# Designing a minibinder against the mRNA interferase HigB

The target is the mRNA interferase HigB from Chitinophagaceae.

Target sequence: MRVISRGPIVDFGTKHPPAVIPLNDWYNKILQATCSNFSELKEVYRTCDYIGDDRYVFNIGGNNYRLVAIIKFKNRCLYVRGVLTHTEYDAHNKNGTLITM

Starting binder sequence: SELEEVEQELRDADGFIAEAEREMADVRRILERNAKKIKRMSQQQQDFFKGDEQMAKDLLEHLRRLRQRILRELPEARRRSRRNQ

A model of the two together, with the target as the first chain:
Amino acid sequence: MRVISRGPIVDFGTKHPPAVIPLNDWYNKILQATCSNFSELKEVYRTCDYIGDDRYVFNIGGNNYRLVAIIKFKNRCLYVRGVLTHTEYDAHNKNGTLITM
Amino acid sequence: SELEEVEQELRDADGFIAEAEREMADVRRILERNAKKIKRMSQQQQDFFKGDEQMAKDLLEHLRRLRQRILRELPEARRRSRRNQ
Repeated sequence: MRVISRGPIVDFGTKHPPAVIPLNDWYNKILQATCSNFSELKEVYRTCDYIGDDRYVFNIGGNNYRLVAIIKFKNRCLYVRGVLTHTEYDAHNKNGTLITM
Repeated sequence: SELEEVEQELRDADGFIAEAEREMADVRRILERNAKKIKRMSQQQQDFFKGDEQMAKDLLEHLRRLRQRILRELPEARRRSRRNQ
């Protein structure tokens, strides 16, 4: 599946060096994935959830980071909306702004 | 309708592609600004930041193919829409 783009994960990795190795692990798993639906995605990356409006969240480095993406399974494209610390994610969730990312 | 869905898919794709192109253009600047910090990381961490130029080229080719696929669907969706009027 194609990741569009690496920009946000590169940027986050420079700001949060401990996130680099888990982000690379996530990236390589997604790159090799041939998922057609959410059930198949969970087999590739167990700690992911659907949050509505084609948006998915992934736990990165245990509970330390969250990656929010839009996934168009028909096109095999994953669009990175952002990488967040746990605190930033909770703030978005509290405000109901995850769906707008 | 099928036509409305294809038109929406094109608008979505154009929006996301434009965002991705801007993000890819920024990666060189991000790496330059953080070069000293990256050098202090482990070698495994540093390897994550390598190879982005080829990945950007591959992604641009994929985005081009995606747009062309949607554009090829559009004339047929328009013809079907006219037949159903």

All structures and outcomes described here are predictions from models, and none has been checked by experiment.

## The faces of helices 1 and 2

Step 1 combines E9→V in binder helix 1 with Q45→E in helix 2, and the design is predicted to bind more weakly. Valine gives up a salt bridge to target K74 and only grazes target N75. Glutamate still lies against target V20 and I21 but, lacking glutamine's amide donor, loses the hydrogen bond to the target P17 backbone. Either loss could matter, and the starting design remains the current lead.

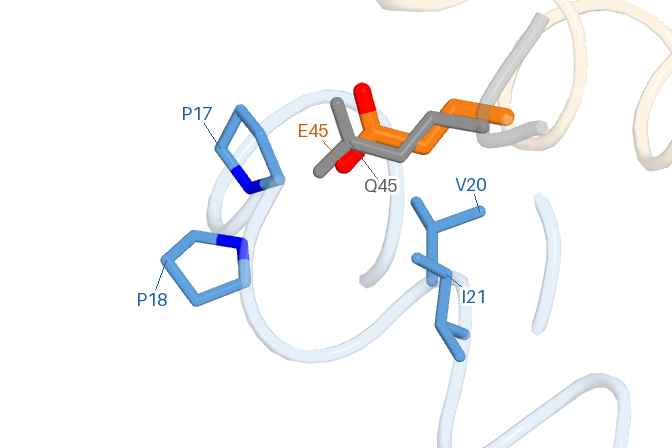
Q45→E beside target P17, V20 and I21, with the old side chain gray, the new one orange and target residues blue. Throughout, dashed lines are the polar contacts of just the one model drawn; the text goes by what most predictions agree on, which may be fewer bonds.

In step 2, F16→L and L31→A, both in helix 1, give a much lower predicted affinity. The phenylalanine spans target I70 and Y79, whereas leucine reaches only Y79. Alanine is too short to maintain L31's contact with target V10. Both mutations remove nonpolar packing, a plausible cause of the drop, and neither is kept.

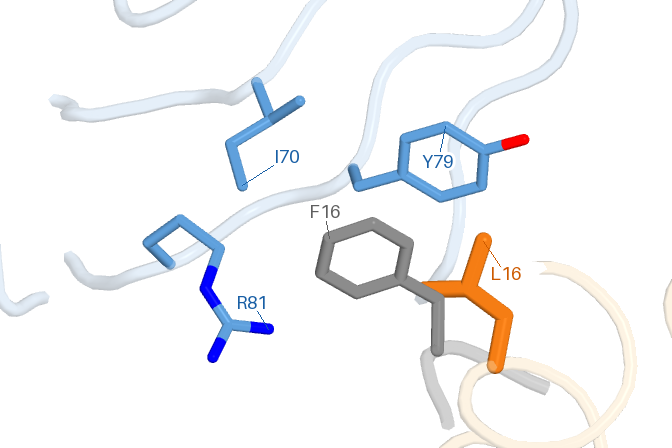
F16→L with target I70, Y79 and R81.

Step 3 makes F49→H alone, which is computed to be strongly unfavorable. In helix 2, F49 covers target V10, G13, T14 and V20, where the glycine leaves room for a broad ring. The histidine variant has no reliable modelled pose, so its contacts cannot be read. This largely nonpolar patch probably suits phenylalanine better than a smaller, polar ring, and F49 stays.

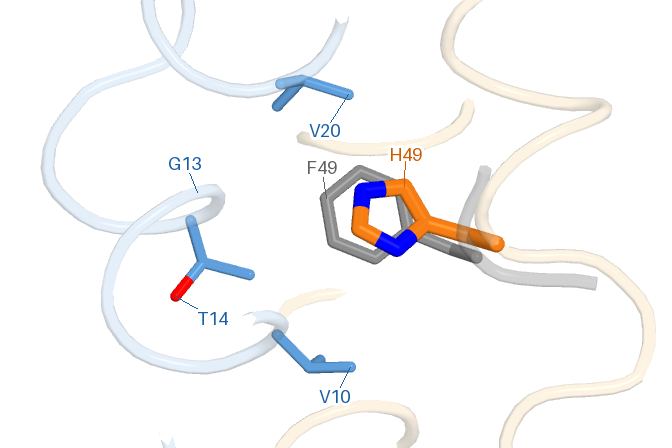
F49→H with target V10, G13, T14 and V20.

## Helix 3 and the target's first strand

With L59→S in step 4, the binder is predicted to bind more tightly and becomes the current lead. Leucine touches target I4 and S5, while serine touches only I4. Elsewhere, binder F48 gains contact with target R6, binder D52 with target V10, and binder L63 with target Y79, although binder E23 leaves target P8 and F48 leaves V10. The smaller side chain may let helix 3 settle differently against the target.

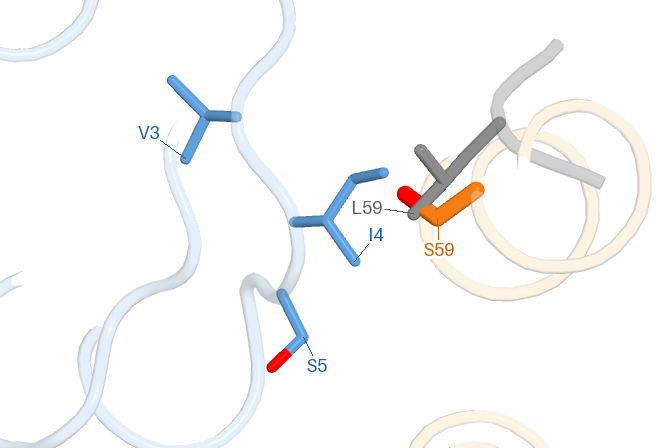
L59→S beside target V3, I4 and S5.

## Packing and polar contacts across the helices

Step 5 pairs F49→Q with L66→Y, and predicted affinity is lower. Glutamine hydrogen-bonds to the target V10 backbone, and its own backbone bonds to target R6, but packing against V10 and T14 disappears. In helix 3, tyrosine rests on target N75 as leucine does. The pair is discarded. As in step 3, a polar residue seems a poor substitute for F49, though the tyrosine may share responsibility.

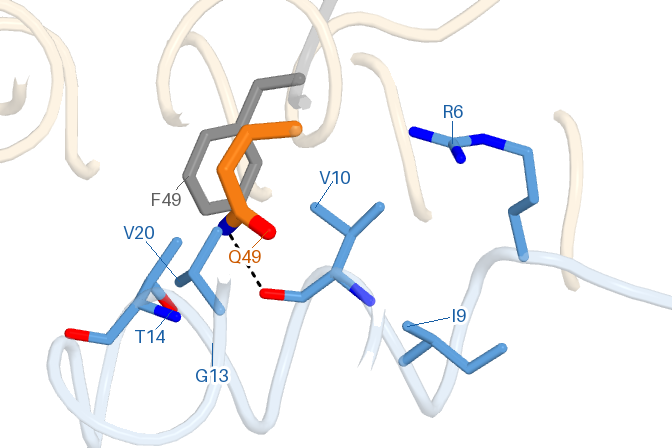
F49→Q among target R6, V10, G13, T14 and V20.

Step 6 introduces I30→Y in helix 1 and M41→S in the following loop, and the binder is predicted to bind far more weakly. I30 packs against target D11 and M41 against target P17, but neither replacement holds a stable contact. Binder L31 also loses target V10, while binder N34 and K37 lose their interactions with target T14. This stretch of helix appears to disengage, and both mutations are dropped.

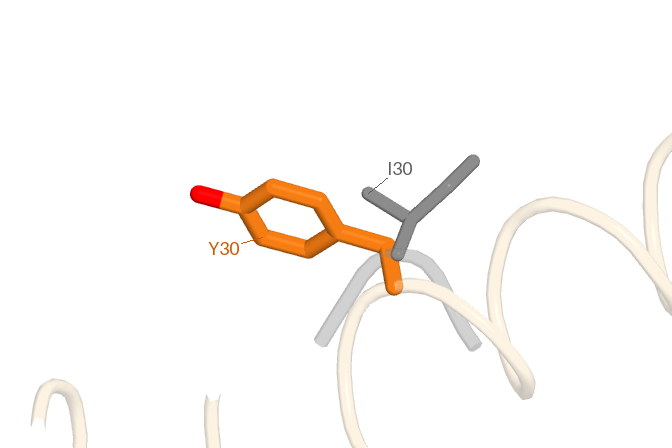
I30→Y, with the old binder overlaid on the new pose and no target residue near enough to draw.

The mutations of step 7, F16→L and Q44→L, are computed to be highly unfavorable and are set aside. Each leucine retains its predecessor's partner, target Y79 and I21 respectively. The losses lie elsewhere: binder D12's salt bridge to target K72, and the packing of binder L63 and L66 on target Y79 and N75. F16→L has now accompanied a large drop twice, suggesting that the ring helps seat this region, although it is never changed alone.

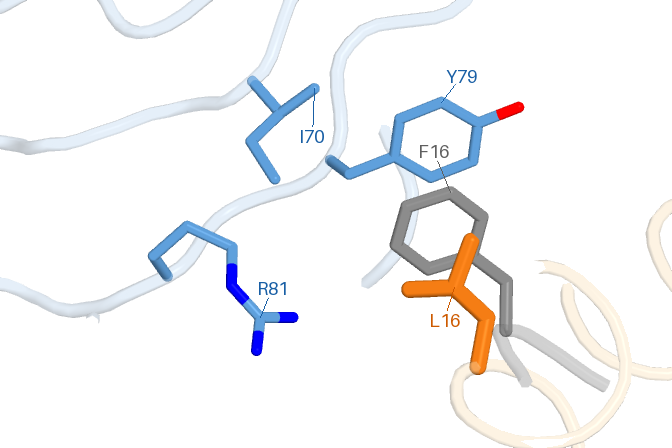
F16→L near target I70, Y79 and R81.

For step 8, E19→P and L66→M together lower the predicted affinity. Proline removes a salt bridge to target R81 and may distort helix 1, since it has no backbone NH to donate. Methionine keeps target N75 and also reaches target C77, but any benefit is insufficient, and the current lead stands.

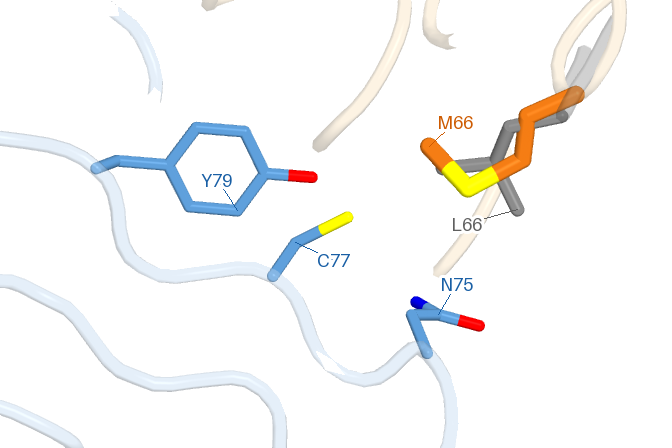
L66→M with target N75, C77 and Y79.

Step 9, Q44→R with D58→N, leaves predicted affinity about the same. Arginine preserves packing on target I21 and adds a salt bridge to target D25, while either residue at 58 merely brushes target R2. An exposed charge pair may gain little over interacting with water. Neither mutation is adopted.

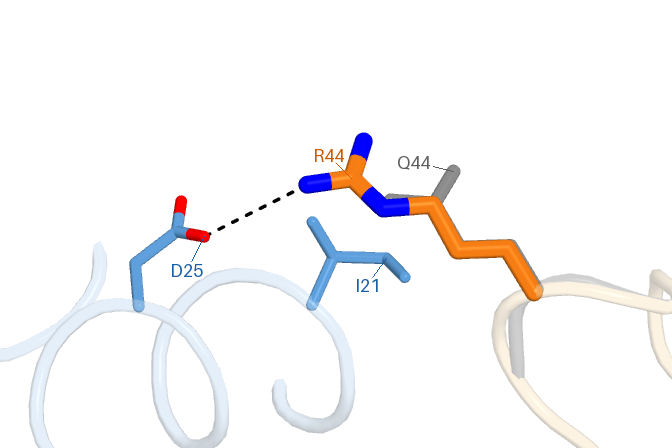
Q44→R beside target I21 and D25.

## Helices 1 and 3 at the target's sheet and adjoining helices

Step 10 changes helix 3 with D52→S, H62→F and P75→A, and the combination is computed to be favorable. Serine replaces a salt bridge to target R6 with a hydrogen bond and lets go of target V10. Phenylalanine loses histidine's hydrogen bond to target R2 but packs against R2, I4 and C77. Binder position 75 has no lasting target contact either way, though alanine suits a helix better than proline. Binder R69 also gains a hydrogen bond to target N75. Broader packing and a more regular helix are both plausible explanations, and all three mutations enter the current lead.

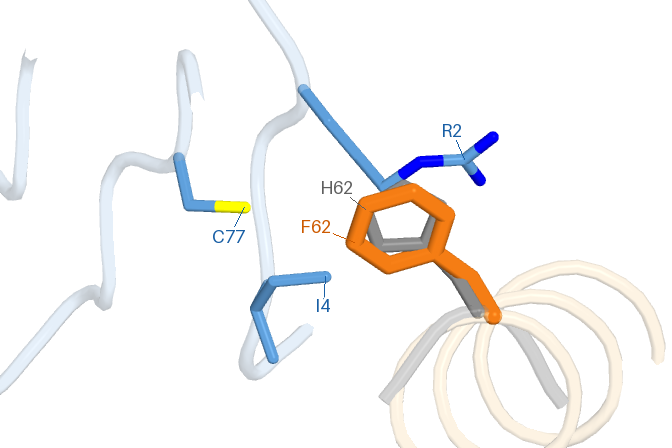
H62→F against target R2, I4 and C77.

After F16→Y, E19→F and R69→W in step 11, the design is predicted to bind more weakly. Tyrosine retains target Y79 but loses I70. Phenylalanine at 19 forfeits the salt bridge to target R81 for glancing contacts, and tryptophan loses the bond to target N75 without finding another partner. Binder E23 also loses its hydrogen bonds to the target R6 and G7 backbone. The added rings apparently offer little in exchange, and none is retained.

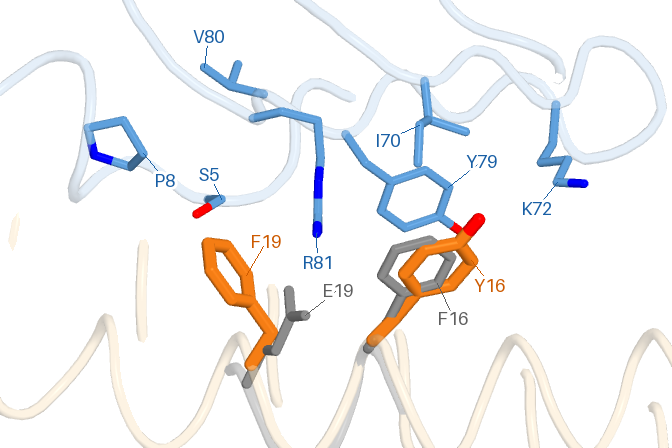
F16→Y and E19→F near target S5, I70, Y79 and R81.

Step 12 brings V27→Y, I30→V and E73→D, which are computed to be unfavorable and are discarded. V27 lightly touches target R6 and G7, whereas tyrosine finds no consistent partner. The other mutations each remove a methylene group: valine at 30 only skims target V10 and D11, and aspartate in helix 3 loses the salt bridge to target K74. Reach may matter even when the chemistry is conserved.

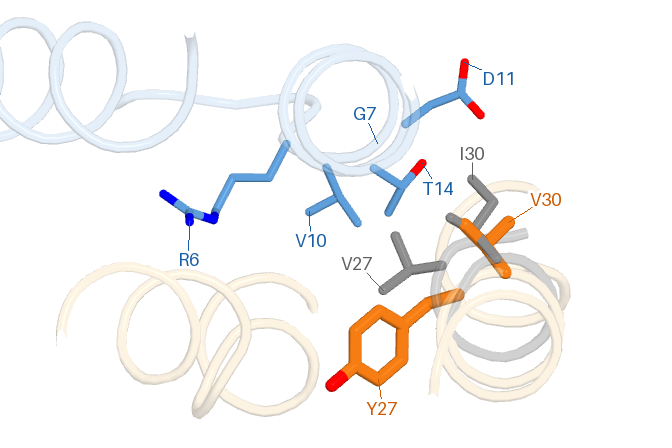
I30→V and V27→Y near target R6, G7, V10 and D11.

In step 13, M24→P and R69→E yield a higher predicted affinity, and both join the current lead. Position 24 in helix 1 has no persistent target contact before or after. Glutamate loses arginine's hydrogen bond to target N75, and binder E23 stops packing on target G7. These contacts do not explain the gain, which gives no general license to put proline in helices.

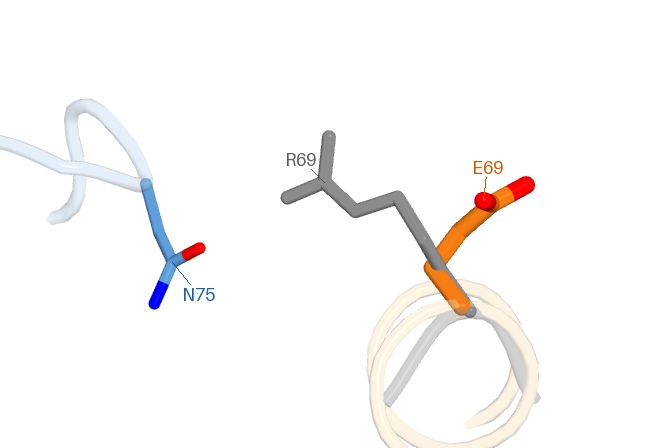
R69→E near target N75.

## Around target P17 and the binder's outer surface

Step 14 makes M41→Y, with essentially no change in predicted affinity. Tyrosine keeps the loop's contact with target P17 and hydrogen-bonds to the backbone of target G13 and T14, while binder K37 loses its packing on P17. The gains and loss may offset one another, and methionine stays.

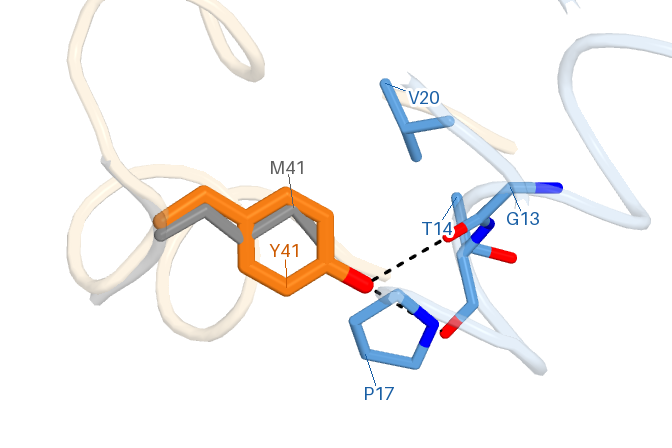
M41→Y with target G13, T14, P17 and V20.

K37→L and F48→M, in step 15, are computed to be roughly neutral. Leucine trades a hydrogen bond to the target T14 backbone and contact with target P17 for packing on T14. Methionine preserves the backbone bond to target R6 and packing on target I9, V20 and N24, but no longer packs on R6 or L23. A flexible nonpolar chain seems tolerable here, at least in this pairing, but the current lead is unchanged.

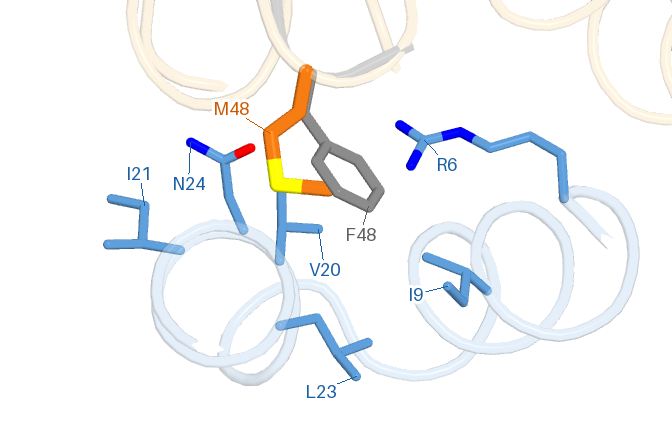
F48→M among target R6, I9, V20, L23 and N24.

Step 16 combines A25→E, D47→N and K50→E, and predicted affinity barely moves. These positions, in helix 1, helix 2 and the loop after it, make no sustained target contact in either form, which probably explains the indifference. They are not carried forward.

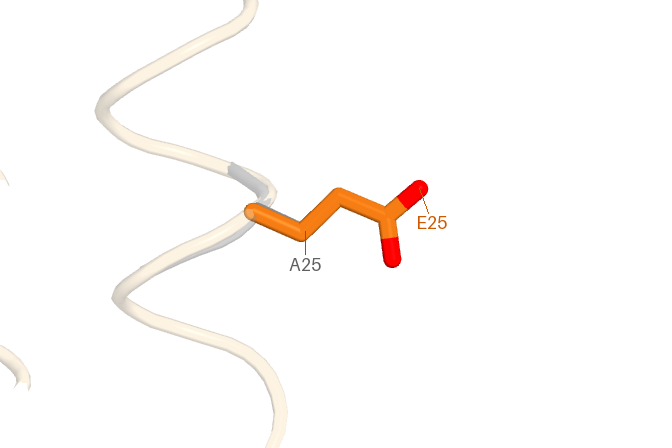
A25→E, with no target residue close enough to show.

With E19→W and Q45→F in step 17, predicted affinity is lower, so the current lead is retained. Tryptophan packs on target I4, S5 and P8 but abandons the salt bridge to target R81. Phenylalanine covers target P17, V20 and I21 but cannot hydrogen-bond to the P17 backbone. Added nonpolar contact evidently fails to compensate, echoing the earlier mutations at both positions.

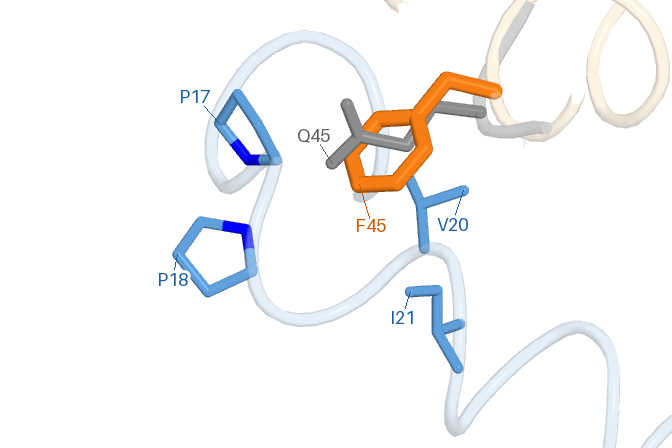
Q45→F with target P17, P18, V20 and I21.

## What the target wants from a binder

The best design is that of step 13, carrying M24→P, D52→S, L59→S, H62→F, R69→E and P75→A. It has a confidently modelled interface and is predicted to bind far more tightly than the starting design.

Its sequence: SELEEVEQELRDADGFIAEAEREPADVRRILERNAKKIKRMSQQQQDFFKGSEQMAKDSLEFLRRLRQEILRELAEARRRSRRNQ

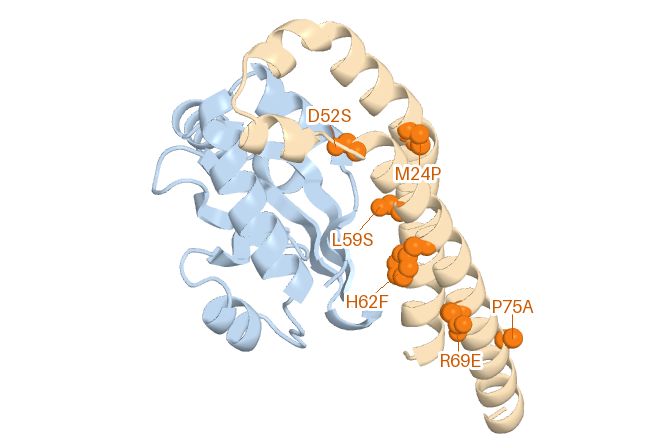
The final complex, with the target pale blue, the binder pale orange and side chains that differ from the start as orange spheres.

The predictions favor nonpolar cover for the target's helical face. Binder F49 over target V10, G13, T14 and V20 has the most direct support. Binder I30 and L31 pack beside it on V10, while position 48, on target I9 and V20, appears to accept phenylalanine or methionine. At binder 41, methionine or tyrosine can cover target P17.

On the target's sheet, the predictions favor binder F16 against I70 and Y79 and a small serine at 59 against I4. Binder F62 over target R2 and C77, and S52 at target R6, are supported only as part of a combination.

The polar contacts worth preserving appear to be binder E19 with target R81, binder Q45 with the target P17 backbone, and binder E9 and E73 with target K74, although none is tested in isolation. The predictions argue against polar residues at 49, replacing F16, shortening 30 or 31, and trading E19 or Q45 for aromatic bulk. The added salt bridge to target D25 and the charge changes at binder 25, 47 and 50 bring no computed benefit.